The target is a DNA-binding GntR family transcriptional regulator from Micromonosporaceae.

Target sequence: MSTAQPSFRRIVNEITEKIKTGELAPGTKLPSTSQLAAMYEVSTGTVYRALSLLHDRDLIIGQPGRGTYVADPADK

Starting nanobody, numbered sequentially along the chain: QLQLVESGGGLVQAGGSMRLSCAASGTISELLMGWHRQAPGKQRELVAKIVLGLTLYDDSVKGRFTISRDNTKNTVYLQMNSLKVEDTAVYYCAAADLRRGRYAYWGQGTQVTVSS

A model of the two together, with the target as the first chain:
Amino acid sequence: MSTAQPSFRRIVNEITEKIKTGELAPGTKLPSTSQLAAMYEVSTGTVYRALSLLHDRDLIIGQPGRGTYVADPADK
Amino acid sequence: QLQLVESGGGLVQAGGSMRLSCAASGTISELLMGWHRQAPGKQRELVAKIVLGLTLYDDSVKGRFTISRDNTKNTVYLQMNSLKVEDTAVYYCAAADLRRGRYAYWGQGTQVTVSS
């Protein structure tokens, strides 16, 4: 039942799956926090929490001044 | 102001395919774009969204429809395969105004009719 899962968990799970399947390729730029909030129809705070968890799992990486990118496994 | 014009709709038999196009009057490369549809007697519903490399689909169309864009032509597409009578609707292209957190620019729609 999808309504029982917190919105940030749904976002984390979907982005994780898209990274693992290659829909979001390593090294590509992720949408901004505002774009993701509009995409998933959630608050920017919810998006920030989802991105923080993805970062803690080494799935994404910040590039100062340039945004957030899918982590490239080759960049150890 | 951004203007959006849909095309490609028409009559198609169930099981068939159709591609819709949405021509934009300006640059769409980093915009959140989407396709929505409205069946007779129903509310307008999301079909698919795209922003940069990320796509989302309503469960009812997943695996059958594909949203894509050509940034050099400022055009968004919706490839619709394995069409069902339930897909009959007016299809609208939309672009988000991120300051409002929702779609602010809409086309006039293109009719898709799927006959059995």
């Amino acid at each position: 039942m999808s309504t029982a899962q917190p919105s940030f968990r749904r976002i984390v799970n979907e982005i994780t799956e898209k990274i693992k399947t290659g829909e979001l390729a390593p090294g590509t730029k992720l949408p901004s926090t505002s774009q993701l909030a509009a995409m998933y129809e959630v608050s920017t705070g919810t998006v920030y929490r989802a991105l923080s968890l993805l970062h803690d799992r080494d799935l994404i990486i910040g590039q100062p001044g340039r945004g957030t990118y899918v982590a490239d496994p080759a960049d150890k | 102001q951004l203007q959006l014009v849909e095309s490609g709709g028409g009559l198609v038999q169930a099981g068939g395919s159709m591609r819709l196009s949405c021509a934009a009057s300006g640059t769409i490369s980093e915009l959140l774009m989407g396709w929505h549809r409205q069946a007779p007697g129903k509310q307008r519903e999301l079909v698919a969204k795209i922003v940069l490399g990320l796509t989302l689909y309503d469960d009812s169309v997943k695996g059958r429809f594909t949203i894509s864009r050509d940034n050099t032509k400022n055009t968004v597409y919706l490839q619709m395969n394995s069409l069902k009578v339930e897909d009959t609707a007016v299809y609208y292209c939309a672009a988000a105004d991120l300051r409002r957190g929702r779609y602010a620019y809409w086309g006039q729609g293109t009719q898709v009719t799927v006959s059995s």

Every structure and outcome described here is a computed prediction, and none is a laboratory measurement.

## Mutant 1: L52I, L56K

Computed binding is essentially unchanged by L52I and L56K, so the starting nanobody remains the template, the best design so far. Ile52 still rests on target Pro31. Lys56 keeps leucine's contacts with target Met39 and Tyr40 and forms a salt bridge with target Glu14, a gain that repulsion from nearby target Arg10 may cancel.

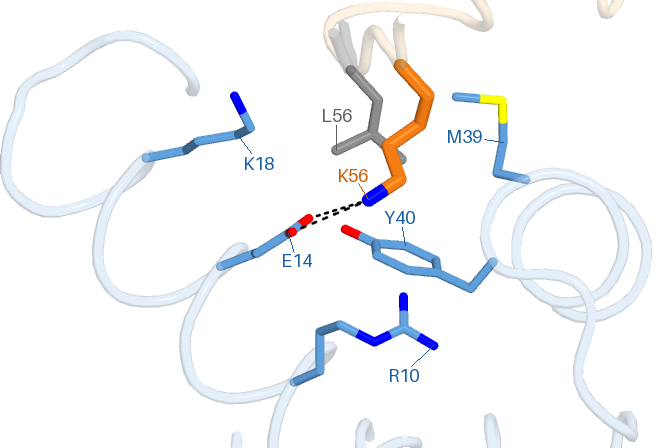
L56K, with the old side chain gray, the new one orange, and target Arg10, Glu14, Met39 and Tyr40 blue. Here and below, any dashes link polar atoms that lie close in one sampled model; the description keeps to bonds found in a majority of the models.

## Mutant 2: E30L, T55L

The calculation strongly disfavors E30L with T55L. In the template, the Glu30 backbone hydrogen-bonds to target Gln35, while Thr55 bonds to target Glu23 and, through its backbone, to target Lys18. Leucine offers no polar side chain at either position, but the mutant cannot be placed reliably, leaving the cause uncertain.

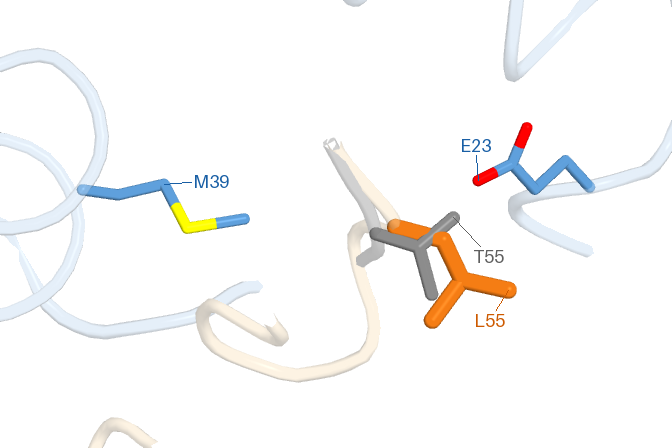
T55L laid onto the template's pose, near target Glu23 and Met39.

## Mutant 3: E30Y, L54M

E30Y with L54M leaves computed binding about level and is not adopted. Tyr30 preserves the backbone bond to target Gln35. Met54 retains leucine's contacts with target Lys18, Pro31 and Met39 and also reaches Ile15, Leu36 and Tyr40. This largely hydrophobic pocket has spare room, though touching more of it brings no net gain here.

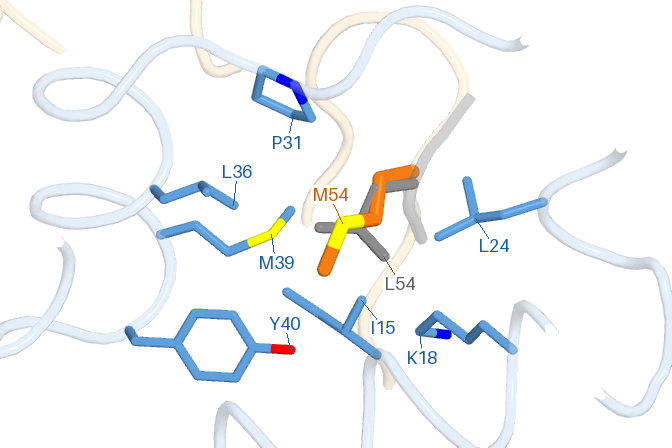
L54M among target Ile15, Lys18, Pro31, Leu36, Met39 and Tyr40.

## Mutant 4: L54Q, L56N

With L54Q and L56N, computed binding goes down sharply, and no dependable arrangement of the complex emerges. Both template leucines lie against target Met39. Polar amides probably cover this surface poorly, since burying them sacrifices hydrogen bonds to water.

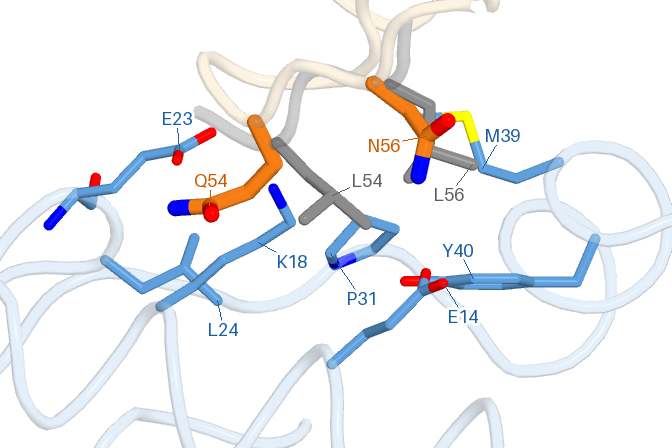
L54Q and L56N superimposed on the template's pose, beside target Pro31, Met39 and Tyr40.

## Mutant 5: L32T, L52F

L32T and L52F together are disfavored by the calculation. Phe52 extends its contact from target Pro31 to Lys29 and Leu30. The shorter Thr32, however, gives up target Ala38 and Met39 and only grazes Gln35, and binder Lys49 loses its salt bridge to target Glu41. These losses seem to outweigh the added packing.

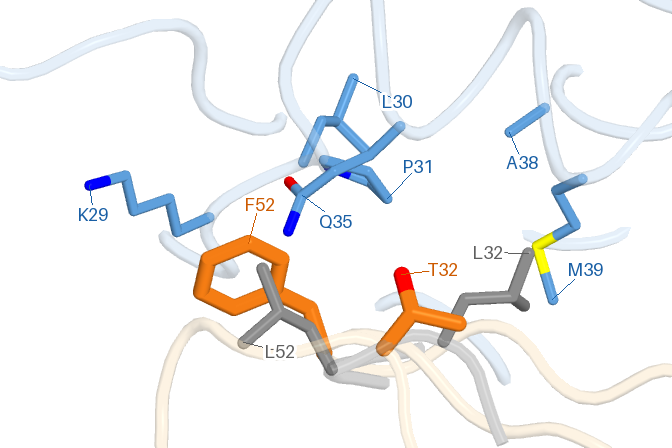
L52F and L32T with target Lys29, Leu30, Pro31, Ala38 and Met39.

## Mutant 6: K49L, V51F, L98T

Combining K49L, V51F and L98T sends computed binding far down, with no trustworthy binding mode. In the template, Lys49 pairs with target Glu41, Leu98 touches target Gln35, and Val51 sits among target Pro31, Gln35 and Met39. Phenylalanine may be too bulky for that last space, although the three effects cannot be separated.

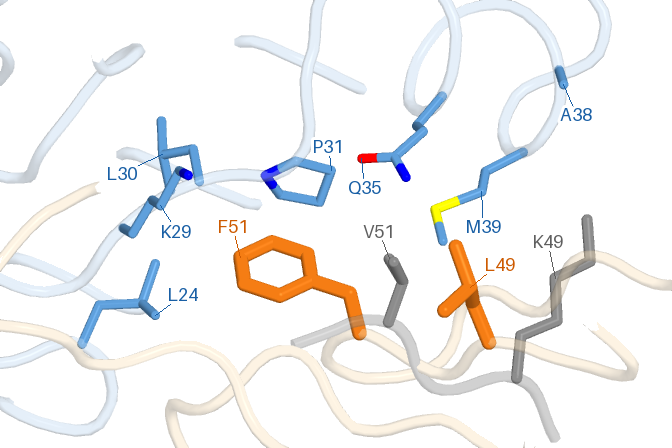
V51F and K49L with target Pro31, Gln35 and Met39.

## Mutant 7: K49V, T55N

The calculation is indifferent to K49V with T55N, and the template stands. Val49 still touches target Met39 but loses lysine's hydrogen bond to that residue's backbone and the salt bridge to target Glu41. Asn55 loses the bonds to target Lys18 and Glu23. These polar links therefore appear dispensable.

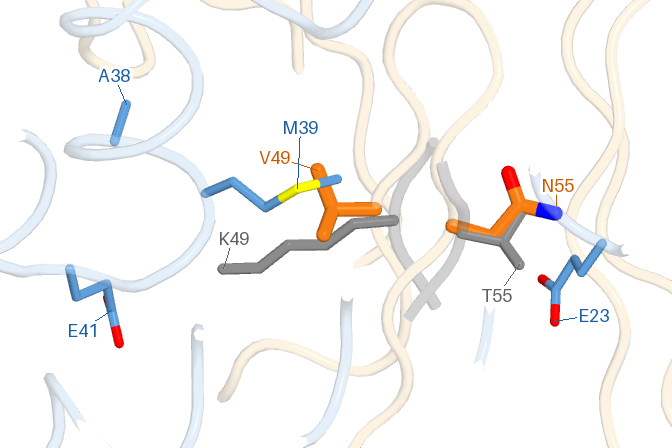
K49V and T55N near target Glu23, Met39 and Glu41.

## Mutant 8: D97S, L98Y

D97S and L98Y make little difference to computed binding and are not kept. Neither residue at position 97 engages the target steadily, and Tyr98 lies on target Gln35 as leucine does. Binder Leu54 picks up target Tyr40 without evident benefit.

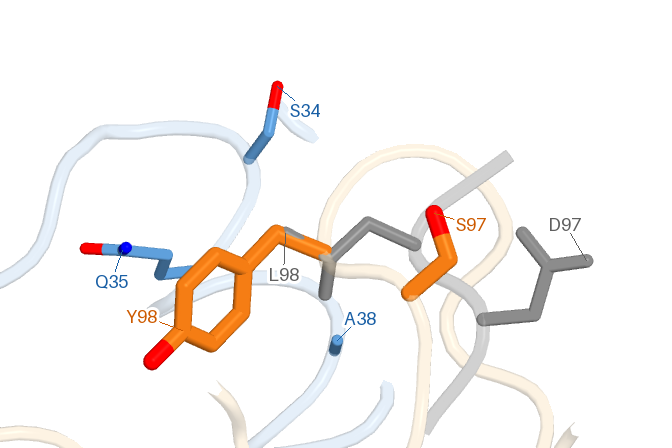
L98Y and D97S with target Ser34, Gln35 and Ala38.

## Mutant 9: L56F, L98V

L56F with L98V lowers computed binding. Phe56 loses target Tyr40 and only brushes Met39, suggesting that a ring fits this surface less well than leucine. Val98 trades target Gln35 for Ser34. A new salt bridge from binder Glu30 to target Lys29 does not compensate.

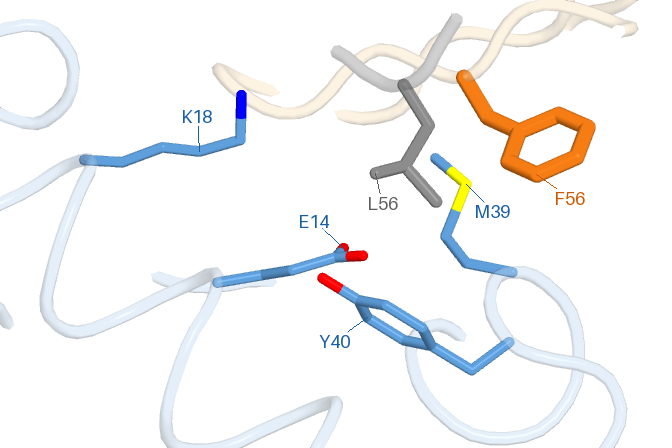
L56F beside target Glu14, Lys18, Met39 and Tyr40.

## Mutant 10: L56I, Y103F

L56I with Y103F raises computed binding, and this mutant becomes the template. Ile56 keeps the packing against target Met39 and Tyr40, and binder Leu54 now also reaches Tyr40. Position 103 makes no lasting contact before or after. Isoleucine's shape may fit better, but such similar contacts do not fully explain the gain.

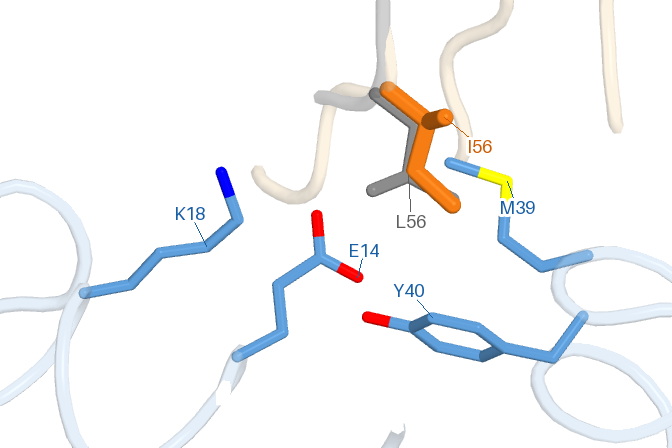
L56I beside target Glu14, Lys18, Met39 and Tyr40.

## Mutant 11: L32Y, L54M

On the new template, L32Y with L54M is strongly disfavored by the calculation, and the nanobody's placement becomes uncertain. Because Met54 is tolerated in mutant 3, suspicion falls on Tyr32, whose ring may not fit where leucine meets target Ala38 and Met39.

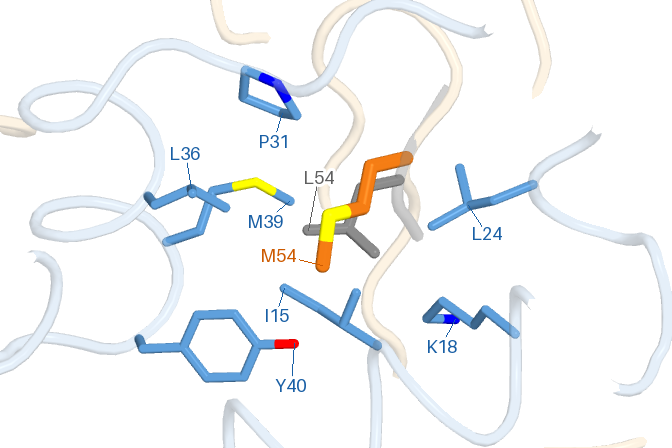
L54M with target Ile15, Leu24, Pro31, Met39 and Tyr40.

## Mutant 12: K49S, L54Y

K49S and L54Y are favored by the calculation, and both enter the template. Tyr54 keeps leucine's contacts, adds target Ile15, Leu24 and Leu36, and hydrogen-bonds to target Tyr40. Filling the pocket while satisfying the hydroxyl plausibly outweighs the polar links lost with Lys49.

Other contacts shift too. The backbone of binder Tyr57 bonds to target Arg10, and binder Lys62 pairs with target Glu14 despite approaching Arg10. Binder Leu52 leaves target Pro31, and binder Thr55 releases target Glu23.

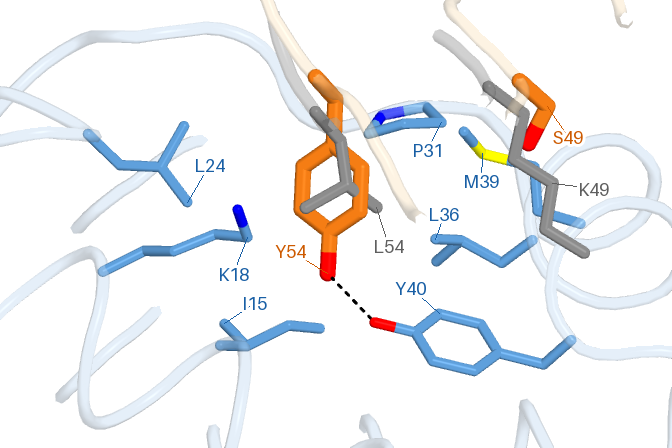
L54Y and K49S with target Ile15, Leu24, Leu36, Met39 and Tyr40.

## Mutant 13: Y54E, I56L

After Y54E and I56L, computed binding drops steeply and no reliable complex is predicted. Leu56 covers target Met39 and Tyr40 adequately in the starting nanobody, so Glu54 is the likelier cause: it would replace the ring with a charge in a hydrophobic pocket.

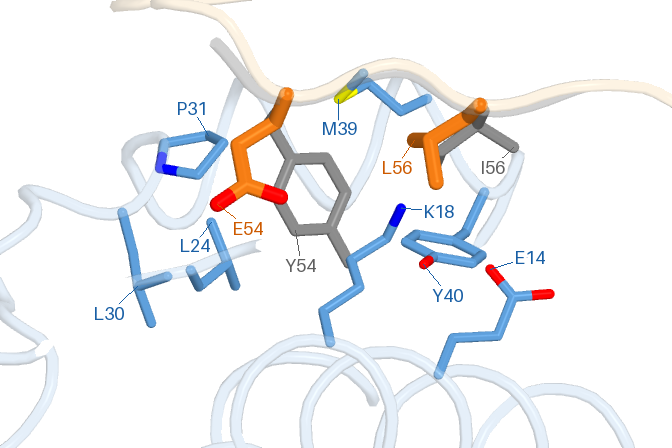
Y54E and I56L laid onto the template's pose, near target Leu24, Pro31, Met39 and Tyr40.

## Mutant 14: E30V, Y54K

E30V with Y54K is heavily disfavored by the calculation, which finds no convincing orientation. The fate of the backbone bond from position 30 to target Gln35 is thus unknown. Lys54 would forfeit tyrosine's aromatic packing, and together with mutant 13 this suggests that the pocket rejects either charge.

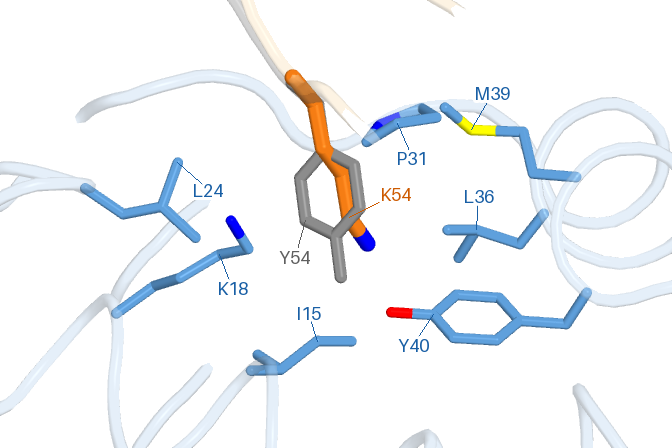
Y54K superimposed on the template's pose, among target Ile15, Lys18, Leu24 and Tyr40.

## Mutant 15: E30L, F103W

With E30L and F103W, computed binding goes down. Leu30 keeps the backbone bond to target Gln35, and Trp103, like phenylalanine, only skims target Ala38. The contacts do not explain the decline.

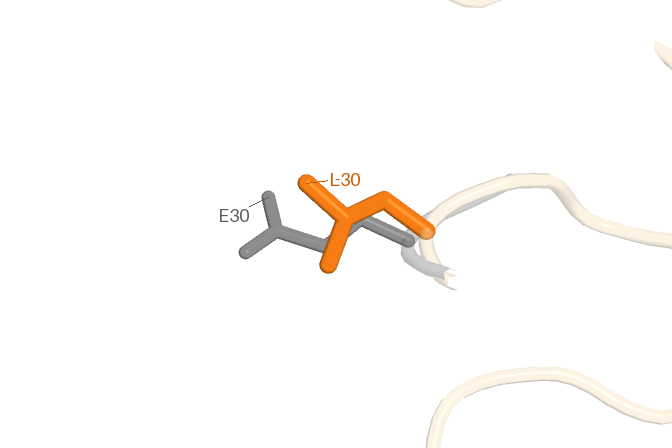
E30L, with no target residue close enough to be drawn.

## Mutant 16: Y54H, L98F

Y54H and L98F bring a large fall in computed binding. His54 retains target Lys18, Pro31 and Met39 but loses Ile15, Leu24, Leu36 and Tyr40, including the hydrogen bond. Position 98 merely exchanges a faint contact with target Gln35 for one with Ser34, so the smaller, more polar ring at 54 is probably responsible.

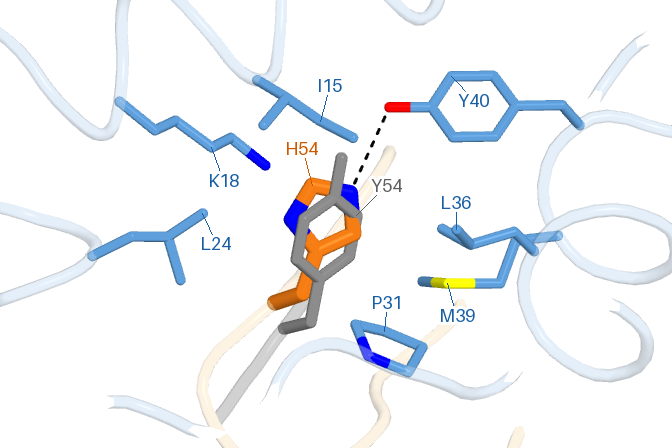
Y54H with target Ile15, Lys18, Leu24, Pro31, Leu36 and Tyr40.

## Mutant 17: I56V, Y57F, G101N

With I56V, Y57F and G101N, computed binding goes up, and all three are kept. Val56 still covers target Met39 and Tyr40, and Phe57 preserves the backbone bond to target Arg10. Where glycine hardly reaches the target, Asn101 hydrogen-bonds to target Ser34 and lies against it and Gln35, a plausible but unisolated source of the gain. Binder Ser49 settles onto target Met39, while binder Glu30 and Leu32 lose target Gln35 and Ala38, respectively.

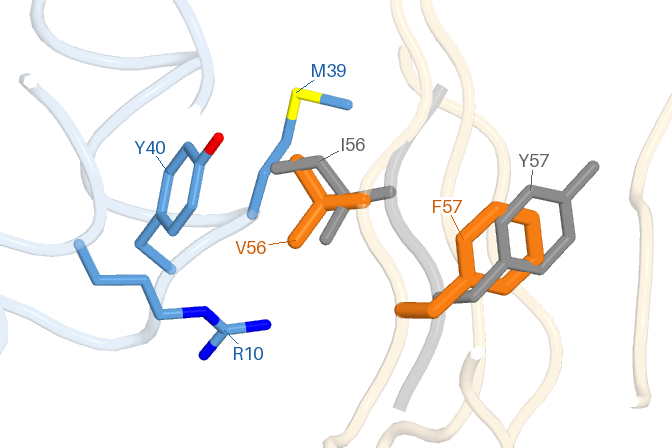
I56V and Y57F with target Arg10, Met39 and Tyr40.

## What the target asks of a binder

Mutant 17 is the best of the series, with computed binding far above the start. It carries K49S, L54Y, L56V, Y57F, G101N and Y103F.

Its sequence: QLQLVESGGGLVQAGGSMRLSCAASGTISELLMGWHRQAPGKQRELVASIVLGYTVFDDSVKGRFTISRDNTKNTVYLQMNSLKVEDTAVYYCAAADLRRNRFAYWGQGTQVTVSS

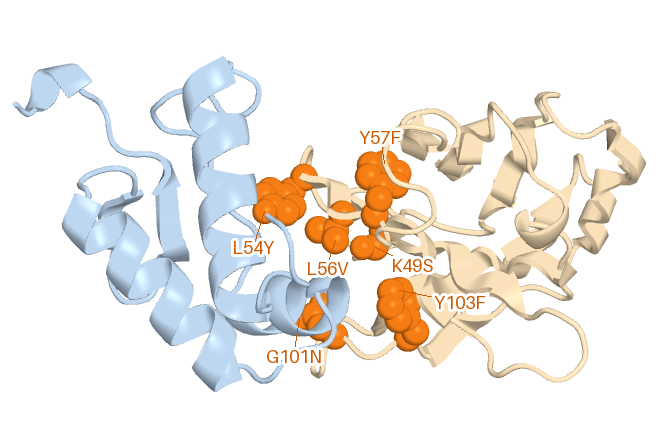
The final complex, with the target pale blue, the binder pale orange, and side chains that differ from the start as orange spheres.

The predictions favor a binder whose CDR2 covers the hydrophobic surface around target Pro31, Met39 and Tyr40. Among the residues tried, tyrosine best suits binder position 54, filling the pocket and bonding to target Tyr40. Around it, the favored designs have compact aliphatic side chains: Leu32, Val51, and valine or isoleucine at 56. At the rim, they make backbone bonds from positions 55 and 57, and the best adds a side-chain bond from Asn101. A salt bridge from position 49 appears unnecessary.

The calculation disfavors mutants with charged or smaller polar residues at 54, aromatic rings at 32, 51 or 56, small polar residues at 32 or 56, or leucine at 30. Because every mutant combines mutations, these preferences remain inferences.